# Tuning a minibinder against a DUF4912 protein

The target is a DUF4912 domain-containing protein from Pelotomaculum.

Target sequence: MIPPVGLPSGYFENRLILMAQSPRVLYTYWELSPGQKVALAEKSTLKLRLNKVGNGTCRVCDIDPNTNNYYFDGVDPGTLYSCDLSAIDSNGDFYPFISSNTVMSPREKPEGEAGFSSADLISP

Starting minibinder: SRKKKKLLNRFIQILKPLIKKGVSSDEFIKVLRRFSKYASKILDDEEDFEEFLKIFNEFYLEYFYYKQ

Predicted starting complex, target first:
């Protein structure tokens, strides 16, 4: 089976993934079931929260309900993160309905560790 | 575990030609999104799916961040 083309419809429903793009940038992508999309369209306040594992929520983002991905710029390198999609309940408290996997952002490229850029110059 | 290995190998075989062509990080991520839909159907165990995502992210960083 060829996964990039002809994938069955609707099978990634209600899932939120998180990955690191670089030491200071994370990427998240989600897909909601039709029922979840309808529920959120009924005036729910949709929030995307970035969490430091063990420390709780460090950032709350407003997201366009018509989108399905988001980039977290300016995160800390070498830090364990997760994220969730939440709604605000009538008390103003967050109610998460999907949580992501965890990801460790990479450390910055080292100046004094294995010199990858030097190796690239020496071996064209 | 066997399903995970086959899936990862298939994913890598799709990605290597794209990397050789010099596709952008954004195009690479679009392949991830399509493949994640397929992986979630094949991998019933949430731990297996999360391990797949971790391995993908390590592969992505190796080719787009550490190798640069």
């Amino acid at each position: 089976m060829i996964p990039p083309v002809g994938l069955p419809s609707g099978y990634f429903e209600n899932r939120l993934i998180l990955m690191a793009q670089s030491p200071r940038v994370l990427y998240t992508y989600w897909e909601l079931s039709p029922g979840q999309k309808v529920a959120l369209a009924e005036k729910s306040t949709l929030k995307l929260r970035l969490n430091k594992v063990g420390n709780g929520t460090c950032r709350v983002c407003d997201i366009d309900p018509n989108t399905n991905n988001y980039y977290f710029d300016g995160v800390d390198p070498g830090t364990l993160y997760s994220c969730d999609l939440s709604a605000i309940d009538s008390n103003g408290d967050f109610y998460p309905f999907i949580s992501s996997n965890t990801v460790m952002s990479p450390r910055e490229k080292p100046e004094g560790e294995a010199g990858f850029s030097s190796a690239d110059l020496i071996s064209p | 575990s066997r399903k995970k290995k086959k899936l990862l190998n298939r994913f890598i075989q799709i990605l290597k030609p794209l990397i050789k062509k010099g596709v952008s990080s954004d195009e690479f991520i679009k392949v991830l999104r399509r493949f994640s839909k397929y992986a979630s159907k094949i991998l019933d165990d949430e731990e297996d799916f999360e391990e797949f995502l971790k391995i993908f992210n390590e592969f992505y960083l190796e080719y787009f961040y550490y190798k640069q």

All structures and outcomes here are computed rather than measured, with each effect judged by comparing how predicted interfaces score.

## 1. What does K41V do?

Predicted affinity stays about level with the starting design, which remains the baseline. In the binder's second helix, both lysine and valine rest against target Y11. That contact appears to need neither a long side chain nor a positive charge.

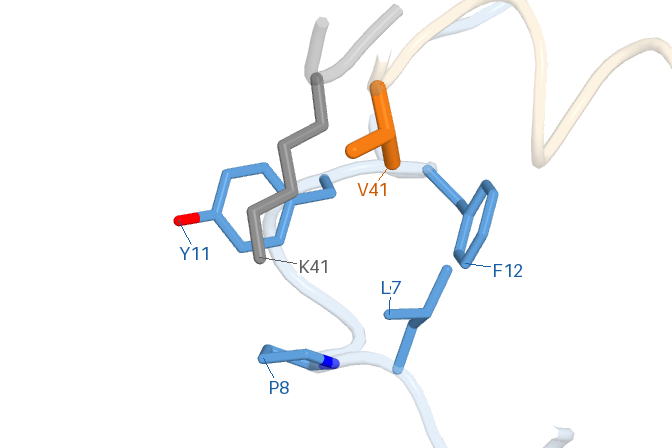
K41V, with the old side chain in gray, the new one in orange and target L7, P8, Y11 and F12 in blue. In every panel, a dashed line is a polar contact in that particular model; some don't hold up in repeat predictions, and the text doesn't count them.

## 2. How does K67R fare?

It scores about the same as the baseline and is not kept. Neither positive side chain, in the binder's terminal loop, makes a lasting contact with the target. Elsewhere, binder L32 and F49 lose touch with target I17, and binder F56 with target M19, at no evident cost.

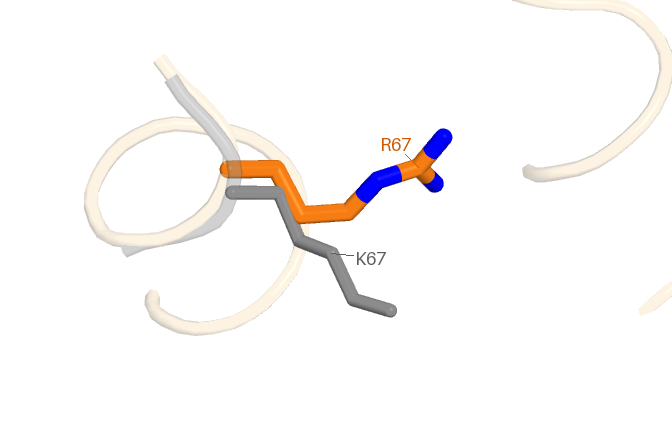
K67R, with no target residue near enough to draw.

## 3. What happens with F56W?

Predicted binding is essentially unchanged, so phenylalanine stays. F56, in the binder's third helix, lies against target M19, whereas the larger tryptophan finds no steady partner. The pose shifts, and binder L32 and F49 again let go of target I17, suggesting that these contacts contribute little.

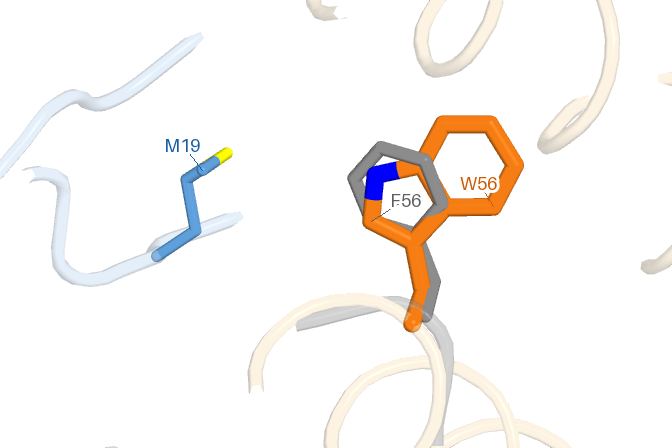
F56W beside target M19.

## 4. Does Y66H make a difference?

It performs much like the baseline in silico and is set aside. The tyrosine in the binder's terminal loop only grazes target P106, R107, K109 and F116. In a shifted pose, histidine hydrogen-bonds to target K109 and sits against both it and F116. A closer contact does not always bring a better prediction.

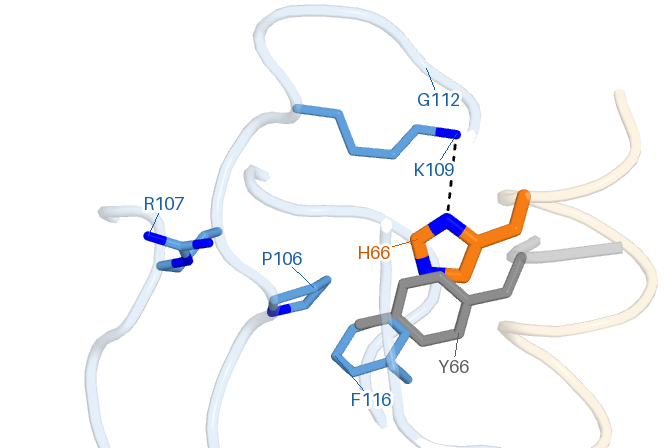
Y66H among target P106, R107, K109 and F116.

## 5. What is the effect of S40I?

The mutant is predicted to bind more weakly, and serine is retained. Both residues, in the binder's second helix, touch target F12 and R15, but the pose moves. Branched isoleucine may be too bulky for a spot that serine fits, though the unchanged partners leave the cause uncertain.

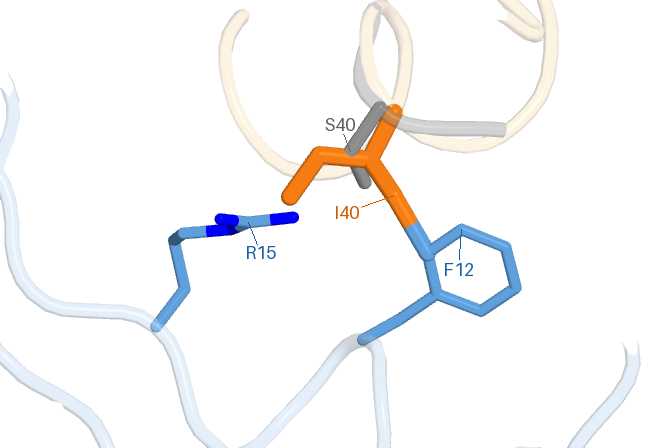
S40I near target F12 and R15, with the old binder laid onto the new pose.

## 6. How does K37R compare?

It scores on a par with the baseline, which stands. K37, in the binder's second helix, leans on target F12 and E31 and forms a salt bridge with the latter. Arginine keeps the bridge without the packing, so the two positive residues look roughly interchangeable here.

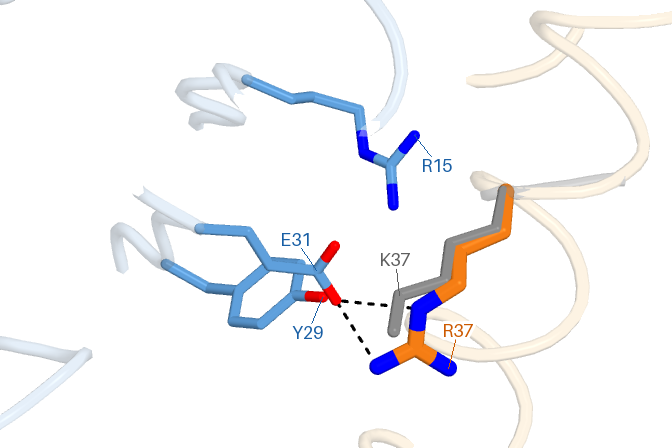
K37R near target R15, Y29 and E31, with the old binder laid onto the new pose.

## 7. What comes of E50S?

Predicted affinity hardly moves, and the mutation is dropped. Glutamate in the binder's third helix rests on target N101, which the shorter serine only brushes after a shift in pose. Neither the glutamate's reach nor its charge seems to matter much.

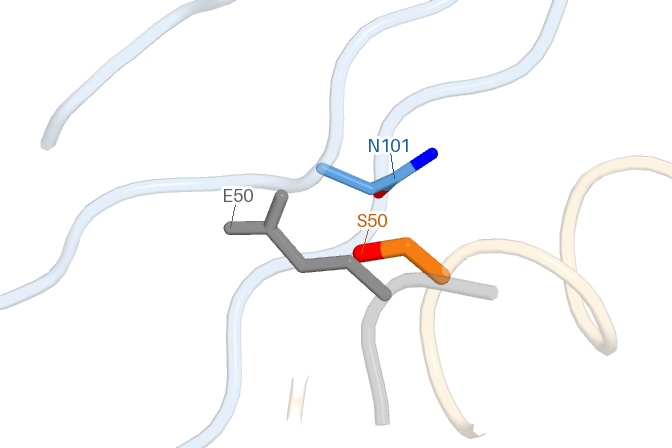
E50S beside target N101.

## 8. What does R33I change?

The design is predicted to bind more tightly, and R33I joins the baseline. Arginine and isoleucine both meet target Y29 from the binder's second helix. As the pose adjusts, binder I29 picks up target Q21, while binder L32 and F56 release target I17 and M19, respectively.

A compact hydrophobic side chain plausibly suits this aromatic patch of the target's strands better than a flexible, charged one, which is costly to shield from water.

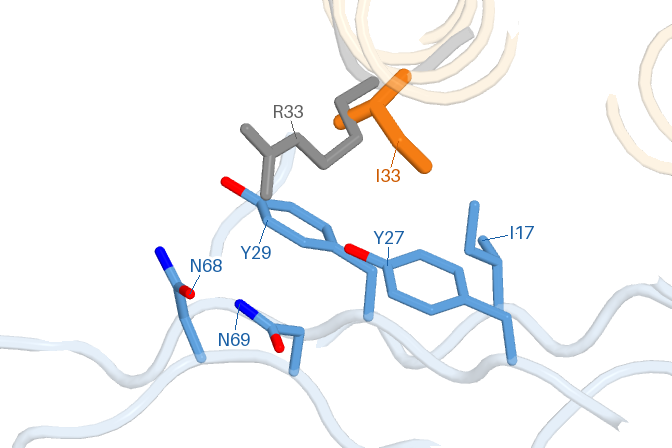
R33I with target I17, Y27 and Y29.

## 9. How does N57Q turn out?

Predicted affinity falls sharply, so asparagine stays. N57, in the binder's third helix, nestles against target M19 and A20 and hydrogen-bonds to the A20 backbone. Glutamine, one methylene longer, does all this and also reaches target V103.

The pose shifts, however. Binder D26 and Y60 gain hydrogen bonds to target Q21, and binder K37 meets target Y29, but binder Y60 and L61 lose their packing against target M19 and A20, respectively. Keeping the backbone bond with a longer side chain may disturb the helix's close fit.

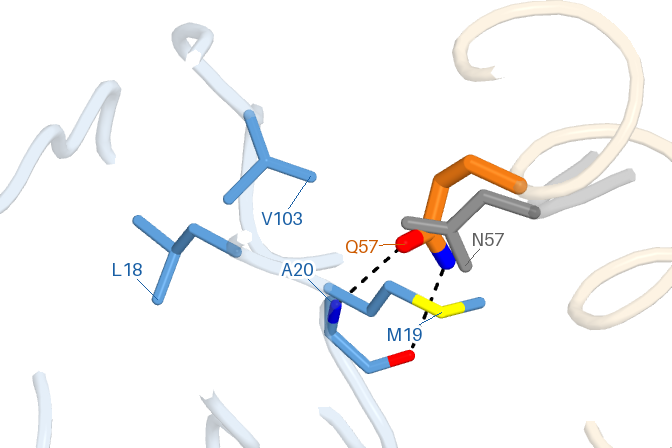
N57Q with target L18, M19, A20 and V103.

## 10. Where does Y66Q land?

It scores below the baseline and is discarded. In the current complex, the binder's loop tyrosine lies on target P106, while glutamine holds no steady contact and the pose changes. Aromatic rings pair well with proline, so losing that pairing may matter in this particular design.

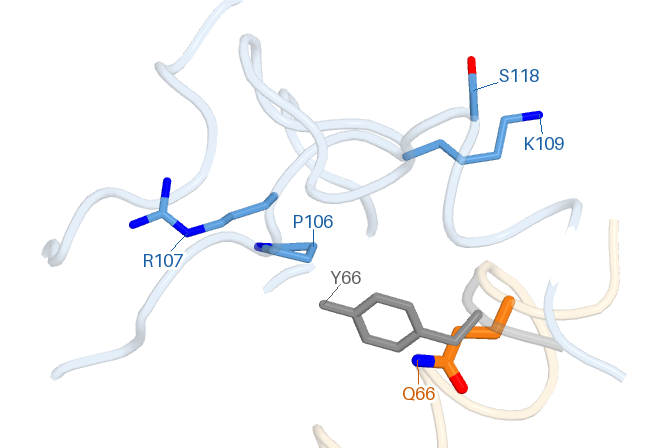
Y66Q near target P106, R107, K109 and S118.

## 11. What does K37L do?

Predicted affinity rises, making R33I/K37L the baseline. Lysine's only partner at this stage is target E31. Leucine gives up that salt bridge and settles among target F12, R15, I17 and Y29. In the new pose, binder D26 hydrogen-bonds to target Q21, binder K30 meets target Y27, and target M19 gains binder I33 while losing binder Y60.

Since arginine kept the charge in round 6 and gained nothing, the likely lesson is that hydrophobic packing is worth more here than a salt bridge, which must compete with water.

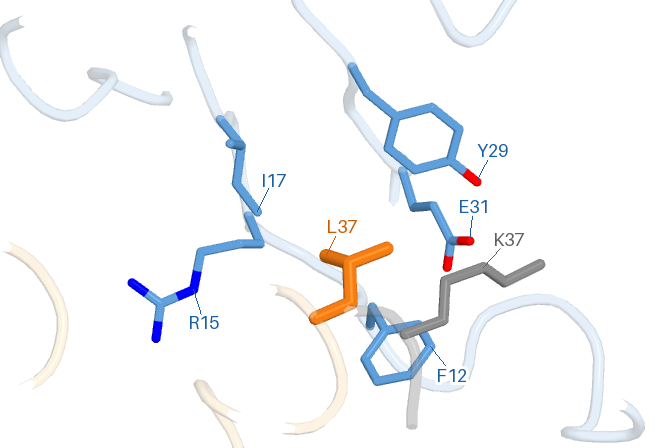
K37L among target F12, R15, I17, Y29 and E31.

## 12. How does Y66G fare?

It outperforms the baseline in silico, and R33I/K37L/Y66G is carried forward. The loop tyrosine now leans on target K109, which glycine scarcely reaches. Binder Y65 gains a contact with target S22, binder Q68 meets target P106, and binder K30 hydrogen-bonds to target Y71. Binder K41 and Y65 lose hydrogen bonds to the target backbone at Y11 and K109, respectively.

Glycine's flexibility may let its neighbors settle. Simply removing tyrosine seems insufficient, since histidine was neutral and glutamine unfavorable, although each was tested on a different baseline.

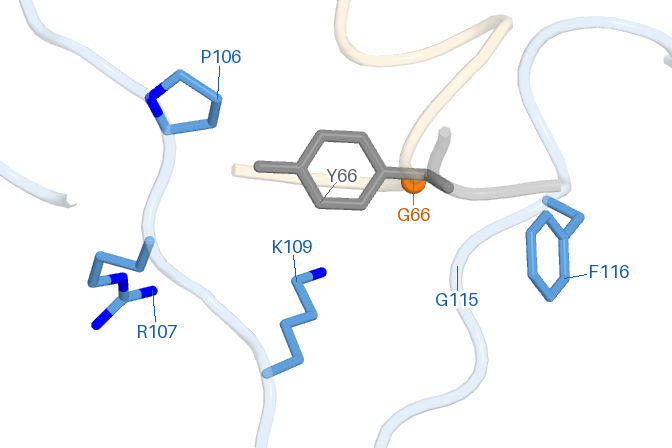
Y66G near target P106, R107, K109 and F116.

## 13. What happens with F49D?

This variant is predicted to bind more weakly and is not adopted. Phenylalanine in the binder's third helix lies against target R15, and aspartate forms a salt bridge with it instead. The pose shifts, breaking binder E46's own bridge to that arginine and binder K30's bond to target Y71. The mutation seems to trade one salt bridge for another while sacrificing the ring's packing.

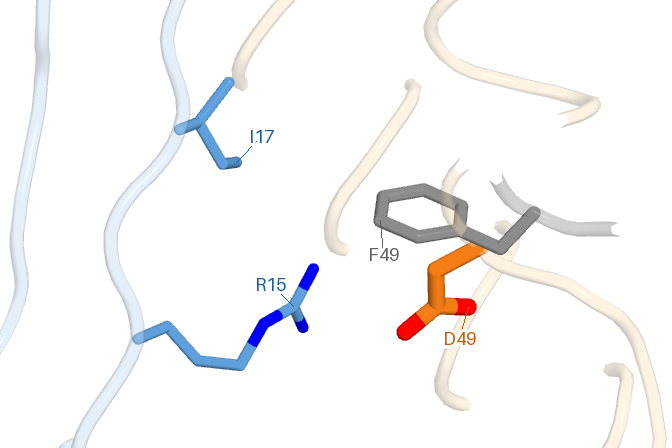
F49D beside target R15 and I17.

## 14. What is the effect of E46K?

Predicted affinity holds about steady, and the baseline is unchanged. Reversing this charge in the binder's third helix removes the salt bridge to target R15 and leaves lysine without a regular partner. The pose moves, bringing binder L37 against target E31. The bridge looks dispensable, which suggests that its loss alone does not explain round 13.

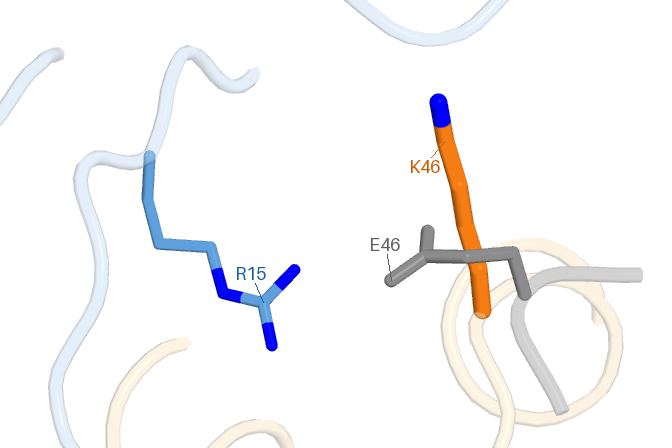
E46K near target R15.

## 15. Does V31F make a difference?

It scores far below the baseline, so valine stays. Neither side chain at this position in the binder's second helix steadily touches the target, and the only contact lost is binder K30's hydrogen bond to target Y71. The contacts hardly explain so large a drop. One possibility is that the bulky ring disturbs the binder's own packing.

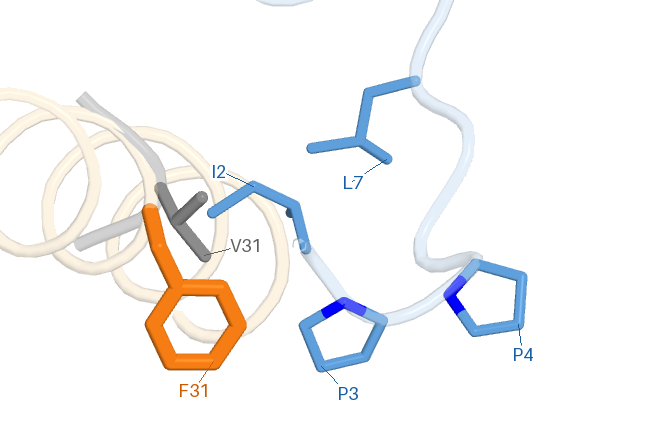
V31F with target I2, P3, P4 and L7.

## 16. How does Y65F compare?

The two designs are about even in silico, and tyrosine is kept. From the end of the binder's third helix, either ring covers target S22 and P23. The hydroxyl appears to add little in this baseline.

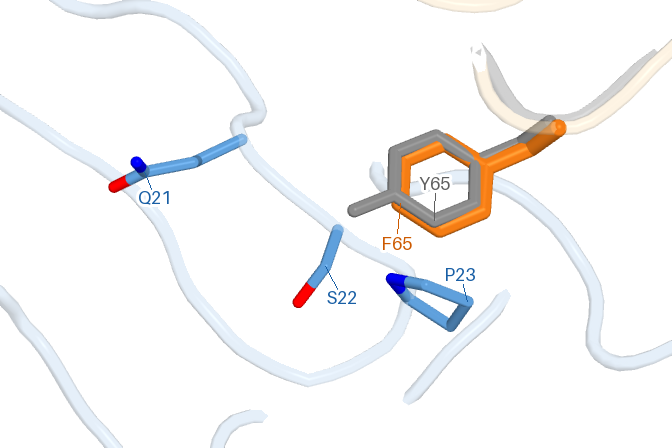
Y65F beside target Q21, S22 and P23.

## 17. What comes of I29F?

The mutant is predicted to bind much more weakly and is rejected. Both residues reach from the binder's second helix to target M19, Q21 and Y27, but the pose shifts and the neighbors rearrange. Binder D26 swaps hydrogen bonds with target Q21 and Y71 for one with target Y27, binder K30 slides from target Y27 to Y29, and binder S25 bonds to target Q21. The ring probably overfills a space that isoleucine fits.

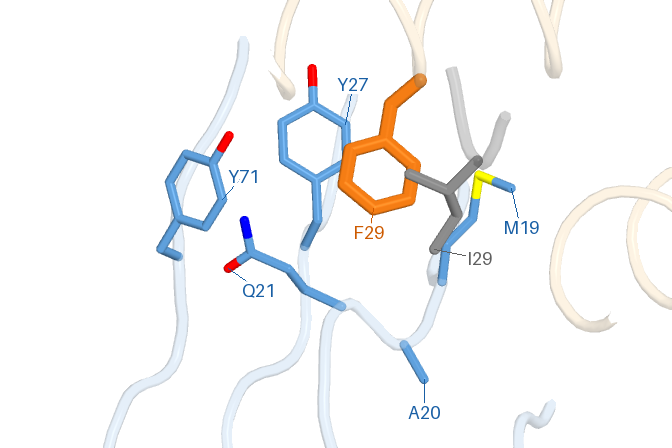
I29F among target M19, A20, Q21, Y27 and Y71.

## What does this target want from a binder?

The best design is R33I/K37L/Y66G, predicted to bind far more tightly than the start, with a confidently modelled interface.

Final sequence: SRKKKKLLNRFIQILKPLIKKGVSSDEFIKVLIRFSLYASKILDDEEDFEEFLKIFNEFYLEYFYGKQ

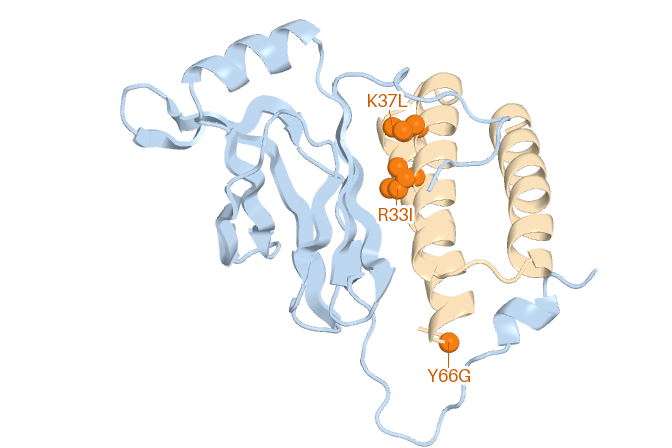
The final complex, with the target in pale blue, the binder in pale orange and the changed side chains as orange spheres.

The predictions favor medium-sized aliphatic side chains along the binder's second helix. Binder I29, I33 and L37 together cover target F12, I17, M19, Y27 and Y29. Around them, binder D26 hydrogen-bonds to target Q21 and Y71, binder K30 to target Y71, and binder R34 to target Y29 while forming a salt bridge with target E31. These polar positions were not themselves mutated.

On the third helix, the predictions favor asparagine over glutamine at 57, bonded to the backbone of target A20, and phenylalanine over aspartate at 49, against target R15. Binder L53, Y60, L61 and Y65 extend the contact surface. In the terminal loop, glycine is favored at 66, at least alongside I33 and L37.

The substitutions tried at binder positions 41, 46, 50, 56, 65 and 67 make little predicted difference. The changes to avoid, by these predictions, are a negative charge at 49, glutamine at 66, isoleucine at 40 and, above all, a longer side chain at 57 or a bulky ring at 29 or 31.